Scientist: How does a small helical protein grip a site that mixes exposed aromatic rings, loop backbone and charges of both signs? The target is 2-amino-4-hydroxy-6-hydroxymethyldihydropteridine pyrophosphokinase, and the binder has 82 residues.

Target sequence: MIQRVYVALGSNLAEPREQIQAALDAFERLPETRLVAVSPLYISDPLGPADQPRFVNGVAALDTNLAPLDLLDALQAIELEQGRVRDLRWGPRTLDLDILLFGEQLLDLPRLKVPHYHMQARAFVLYPLADLAPDLRLPDGRHLPELLAACPFEGIERLPGA

Starting binder: MSKEEREFEAAFAILKDYYELYRERKAAGDEGTAEDTLRMYSRQEFSQAAYTIQKFFEERGPEADPEKARYFEEAMEELVYQ

Co-folded model of the target and the binder:
Amino acid sequence: MIQRVYVALGSNLAEPREQIQAALDAFERLPETRLVAVSPLYISDPLGPADQPRFVNGVAALDTNLAPLDLLDALQAIELEQGRVRDLRWGPRTLDLDILLFGEQLLDLPRLKVPHYHMQARAFVLYPLADLAPDLRLPDGRHLPELLAACPFEGIERLPGA
Amino acid sequence: MSKEEREFEAAFAILKDYYELYRERKAAGDEGTAEDTLRMYSRQEFSQAAYTIQKFFEERGPEADPEKARYFEEAMEELVYQ
């Protein structure tokens, strides 16, 4: 069964827009999956000291027939392919790909929690998600406009073009 | 409270939330790894929080808050070193 999935993308490298575009290109090659839409990208101030690299974030909408853990495996393979040069403990990452929502499913598995845990606290998730699905009702009963009202658009800005 | 102290407290709260989730899942017999837990949250958010805490203790020394310094070391050992 085809289900709508939302995937968050994030990168903090010198060329983060290129990393995100490479991930989007890889989404086009996923089995049983179609890239439906991509949000505008956003750039945010780091939490804490300003000497940290800034992240660029976006959300992609996919329609997929893959099972959730199969999609997760595919996304993790993309992360490894694009980010394998960096081997810092908690340092900069080339690319983060996170499943936010998977159809109407509620998942709490060892490797995957859907809706993505604590996503309501992250402007860099909520705002690009709202660009794609402004009236979205989450399977746990939460409503995206209410989440946005509680999550200020501060320390973050929308980049031109997607 | 100074800007640095507010940032430290916010970062520590984030780290604690991540680490407590991992410990709760492990205690319940969940076979997920620390990396799986970090991915359920935001690795972006975790890495920024960890950096903030580390900078704070590099500048102030662990004696600025010995209990949180020990907690941070324990959390990083389990979450980052597997």

Colleague: It has to cover the greasy surfaces while finding partners for the polar groups it buries. All the structures and binding effects we discuss are computed, not measured in a laboratory. Each trial edits the best design so far, the incumbent, and is compared with it.

Scientist: Does Gln54Leu, in the binder's third helix, strengthen its hold on the target?

Colleague: No, predicted binding stays roughly where it was. Glutamine and leucine both rest against the target's Trp90, so a greasier side chain seems to add little there. Gln54 stays.

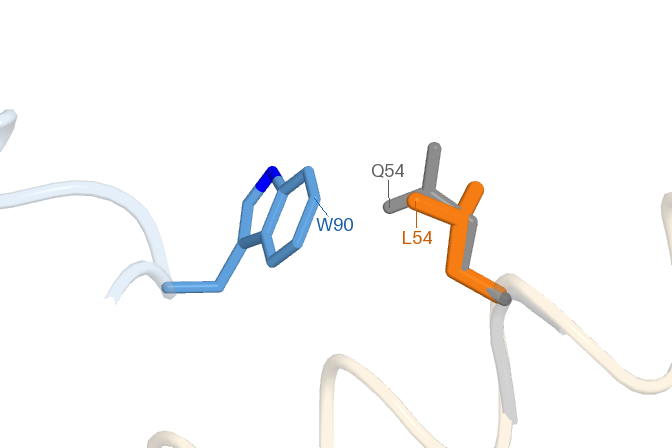
Gln54Leu beside the target's Trp90, with the old side chain gray, the new one orange and target residues blue. The close-ups each come from a single predicted structure, whose polar contacts are dashed; the text follows the consensus of the predictions, so the two can differ.

Scientist: Does Ser47Asp, in the same helix, reduce binding?

Colleague: No, binding is expected to hold. Aspartate keeps serine's contact with the target's Trp90 and also reaches Gly91. Elsewhere in the complex, salt bridges are both gained and lost, and the incumbent stands.

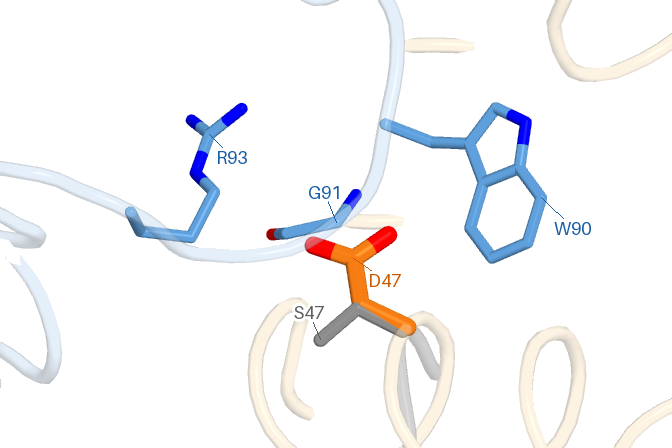
Ser47Asp with the target's Trp90, Gly91 and Arg93.

Scientist: Is Gln44Asn, near the start of that helix, beneficial, detrimental or neutral?

Colleague: Detrimental, by prediction. Glutamine lies against the target's Phe55 and Phe124 and hydrogen-bonds to Asn57. Asparagine, one carbon shorter, keeps Phe55 but loses the other two, turning to the target's Asn12, Asp96 and the backbone of Arg93. Those new contacts apparently cannot replace what the longer reach provides, so Gln44 stays.

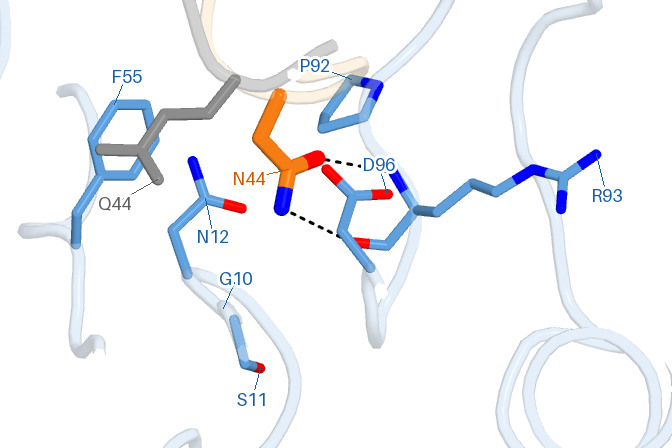
Gln44Asn with target residues including Asn12, Phe55, Arg93 and Asp96.

Scientist: Does Ile14Val, in the first helix, impair binding?

Colleague: No, modelled binding is left intact. Isoleucine only grazes the target's Leu47, and the smaller valine makes no lasting contact. There seems little to lose, but without a gain the edit is dropped.

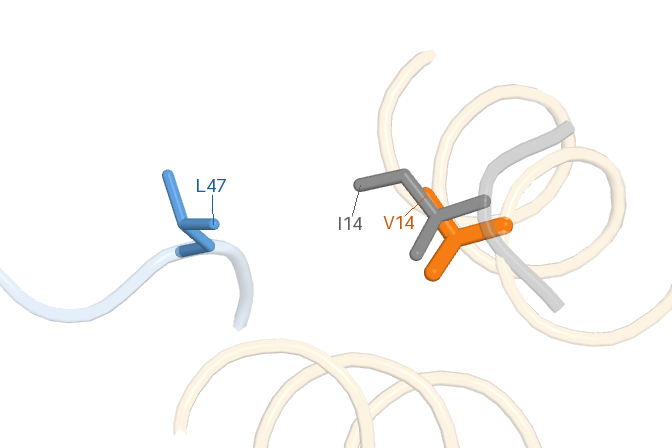
Ile14Val near the target's Leu47.

Scientist: Does Glu7Met, earlier in that helix, tighten the grip?

Colleague: No, the computed grip is much the same. Glutamate touches the target's Gly48, and methionine extends that contact to Pro49. The binder's Thr52 meanwhile loses its hydrogen bond to the target's Leu47 backbone, which may offset any benefit. The incumbent is unchanged.

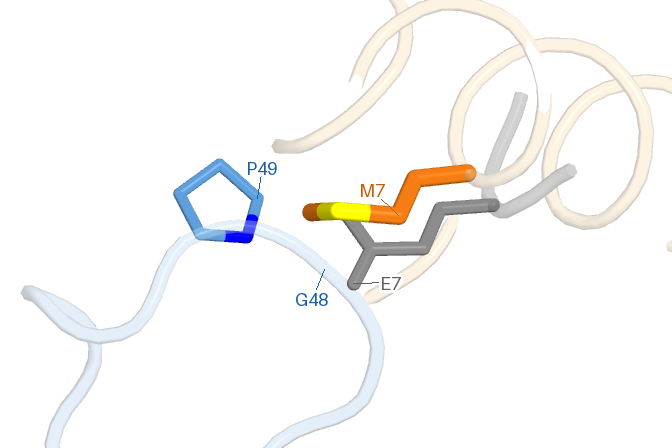
Glu7Met with the target's Gly48 and Pro49.

Scientist: Does Glu7Asp reduce binding?

Colleague: No, it holds in the prediction. The shorter acid still touches the target's Gly48. Neither acid forms a salt bridge, which may be why the exact reach of the charge matters little. This edit is also set aside.

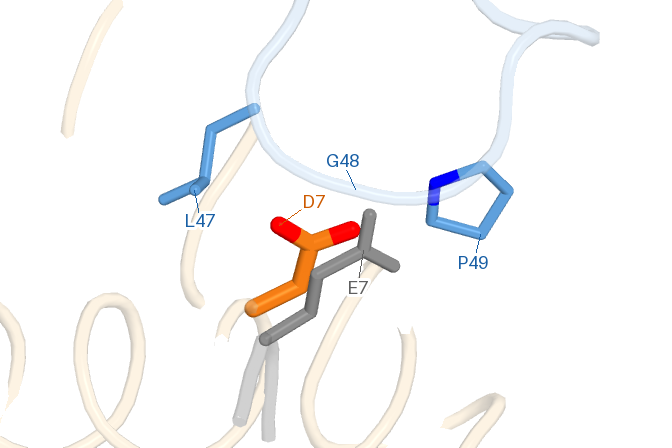
Glu7Asp with the target's Leu47, Gly48 and Pro49.

Scientist: Which label fits Arg39Phe, in the second helix: beneficial, detrimental or neutral?

Colleague: Neutral, as modelled. Arginine pairs with the target's Glu79, leans on Gln76 and hydrogen-bonds through its backbone to His116, whereas phenylalanine merely brushes them. The binder's Arg43, however, gains a salt bridge to the target's Asp98 and a hydrogen bond to the Leu97 backbone, perhaps compensating. Arg39 remains.

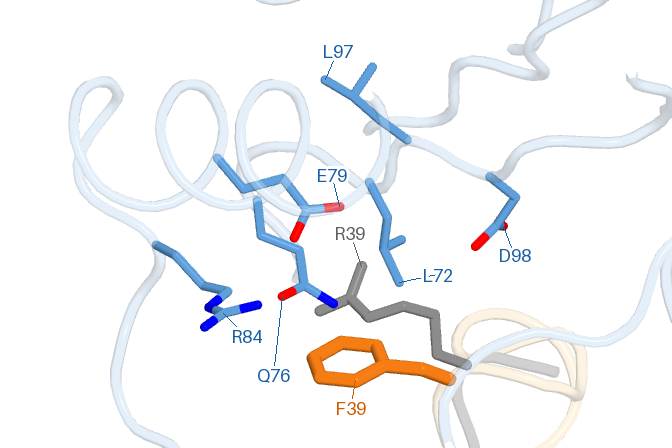
Arg39Phe with target residues including Gln76, Glu79, Arg84 and Asp98.

Scientist: Does Glu7Trp, back in the first helix, impair binding?

Colleague: No, it improves predicted binding, and this design becomes the incumbent. Where glutamate touches only the target's Gly48, tryptophan covers Gly48 and Pro49. Methionine reaches both without benefit, so the advantage may lie in a broad, rigid ring, which suits exposed backbone and proline. The binder's Arg43 also picks up the target's Leu97 and Asp98, though it does that with Arg39Phe too, for no net gain.

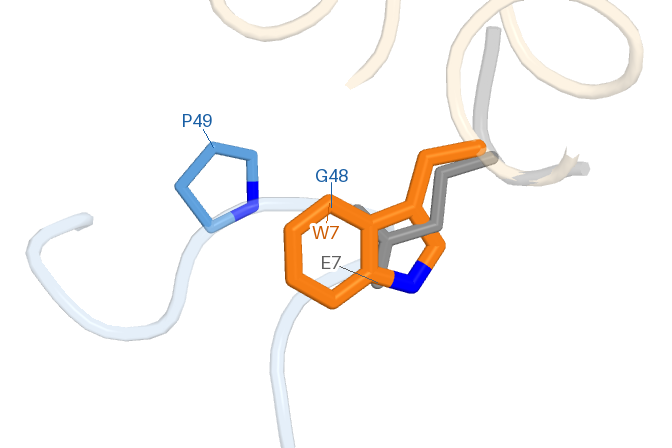
Glu7Trp with the target's Gly48 and Pro49.

Scientist: With Trp7 in place, does Glu45Asp in the third helix strengthen binding?

Colleague: No, the expected strength is about the same. Both acids form a salt bridge with the target's Arg122, whose long, flexible side chain can presumably meet either. Glu45 is kept.

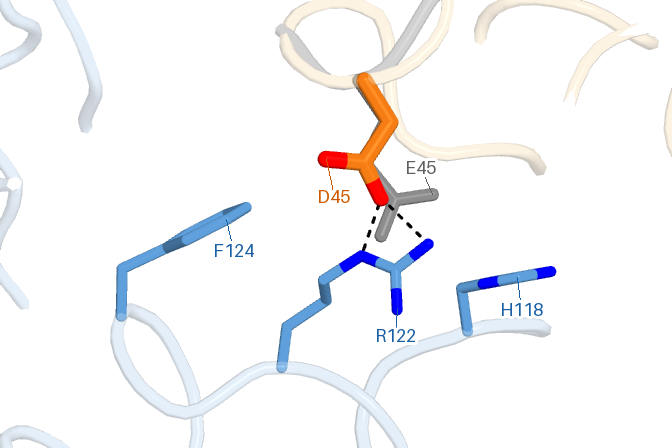
Glu45Asp with the target's His118, Arg122 and Phe124.

Scientist: Does Ala50Phe, further along that helix, reduce binding?

Colleague: No, computed binding holds. Phenylalanine sits against the target's Trp90, as alanine does, while the binder's Met76 loses contact with that ring. The extra bulk may just exchange one contact for another, and Ala50 stays.

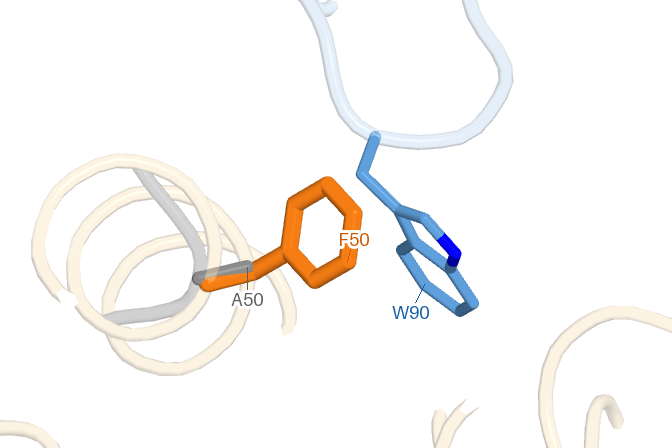
Ala50Phe beside the target's Trp90.

Scientist: Ser42Pro falls in the loop between the binder's second and third helices. Beneficial, detrimental or neutral?

Colleague: The prediction is detrimental. Serine rests against the target's Arg122, while proline meets His116 and Phe124 instead. Proline removes the hydroxyl, adds bulk and restricts the backbone, any of which could unsettle a closely fitted turn. Ser42 stays.

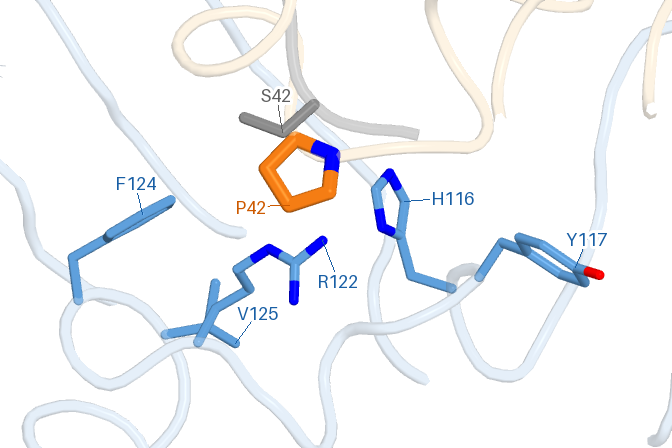
Ser42Pro with target residues including His116, Arg122 and Phe124.

Scientist: Does Tyr41Val, next door in that loop, impair binding?

Colleague: No, binding is predicted to improve, and Val41 joins Trp7 in the incumbent. Like tyrosine, valine touches the target's Tyr117 and hydrogen-bonds through its backbone to His116. The difference appears elsewhere: the binder's Asp17 now sits against the target's Tyr117 and hydrogen-bonds to it and to His118. Removing the large ring plausibly makes room for that, although the binder's Arg39 loses its backbone bond to the target's His116.

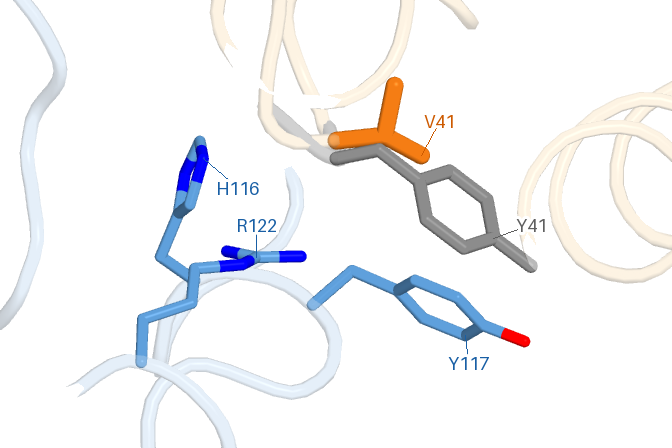
Tyr41Val with the target's His116, Tyr117 and Arg122.

Scientist: Does Glu31Asp, in the loop after the first helix, give a firmer hold?

Colleague: No, the modelled hold is about as before. Either acid only skims the target's Pro110, so shortening this peripheral side chain probably matters little. The incumbent stands.

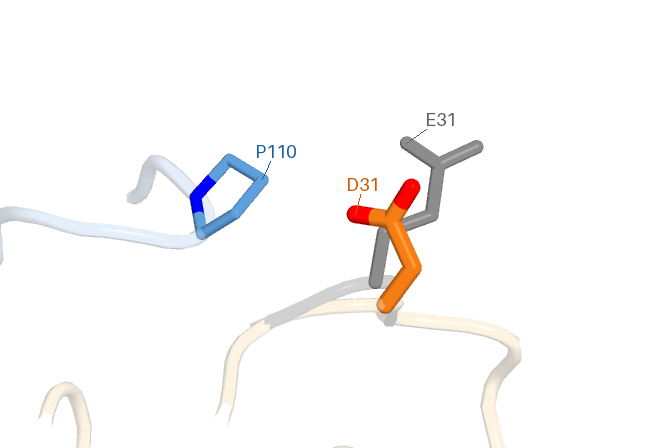
Glu31Asp near the target's Pro110.

Scientist: Does Glu45Gln, in the third helix, reduce binding?

Colleague: No, it is expected to hold. The salt bridge to the target's Arg122 becomes a hydrogen bond, and packing against Arg122 and Phe124 persists. Together with the aspartate trial, this suggests that a polar partner is enough, charged or not. Glu45 is retained.

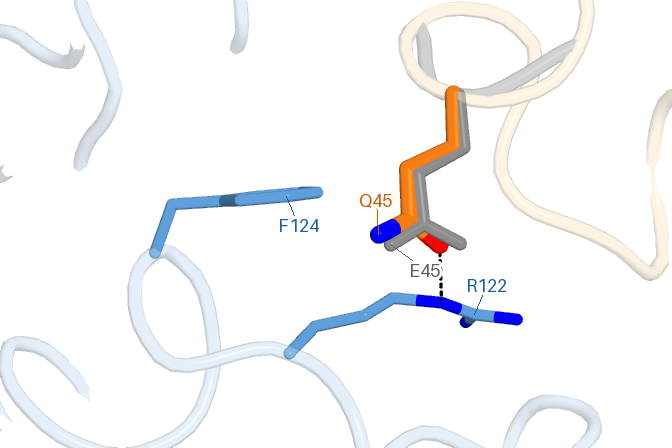
Glu45Gln with the target's Arg122 and Phe124.

Scientist: How would you label Ser42Thr, in the loop before that helix: beneficial, detrimental or neutral?

Colleague: Strongly detrimental, by prediction. Threonine trades serine's packing on the target's Arg122 for a hydrogen bond to it and a contact with Phe124, while the binder's Arg43 stops packing against the target's Arg93. These changes don't explain so large a loss. Since proline also fares worse and also meets Phe124, I infer that the turn has little room for anything bigger than serine, which stays.

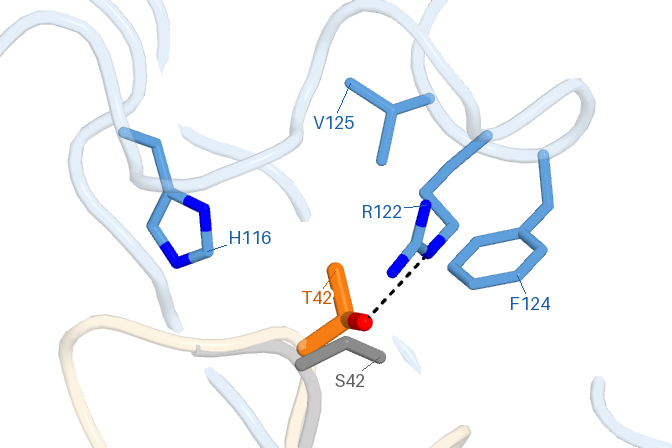
Ser42Thr with the target's His116, Arg122, Phe124 and Val125.

Scientist: Does Gln44Arg, in the third helix, impair binding?

Colleague: Yes, predicted binding is severely impaired, and the edit is discarded. Arginine keeps glutamine's contacts with the target's Phe55, Phe124 and Asn57, and adds hydrogen bonds to the target's Ser44 and Asp45 backbone. But the binder's Gln48 comes off the target's Gln52, and the binder's Thr52 comes off the target's Gly48. A long, charged side chain between aromatic rings may be costly to bury and may shift the helix. With asparagine also worse, glutamine's length seems to fit this spot.

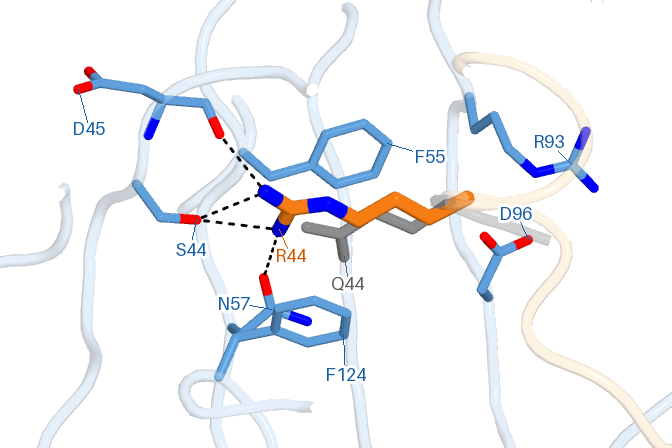
Gln44Arg with target residues including Ser44, Asp45, Phe55, Asn57 and Phe124.

Scientist: Which design comes out best overall?

Colleague: The one carrying Glu7Trp and Tyr41Val. It is predicted to bind far better than the start, with a confidently modelled interface.

Final binder: MSKEERWFEAAFAILKDYYELYRERKAAGDEGTAEDTLRMVSRQEFSQAAYTIQKFFEERGPEADPEKARYFEEAMEELVYQ

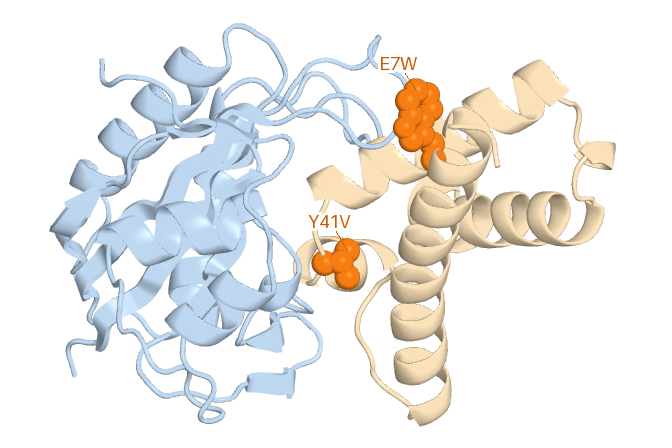
The final complex, with the target pale blue, the binder pale orange and the side chains that differ from the start as orange spheres.

Scientist: What does this target want from a binder?

Colleague: The predictions favor a closely fitted turn and helix at the center. On the binder, that means a small serine at 42, a neutral glutamine at 44 reaching the target's Phe55, Phe124 and Asn57, and a polar partner at 45 for the target's Arg122. They also favor a broad aromatic at binder position 7 over the target's Gly48 and Pro49, and a compact valine at 41, which seems to let the binder's Asp17 reach the target's Tyr117 and His118.

Other modelled contacts go untested by edits. The binder's Met40 lies along the target's Pro110 to Lys113, its Arg43 pairs with the target's Glu79, Asp96 and Asp98, and its Gln48, Tyr51 and Thr52 hold the loop around the target's Pro49.

Greasier side chains at binder positions 50 and 54, beside the target's Trp90, bring no predicted gain. The things to avoid are threonine or proline at 42, and a shorter amide or a long positive side chain at 44, even when they offer new hydrogen bonds or packing.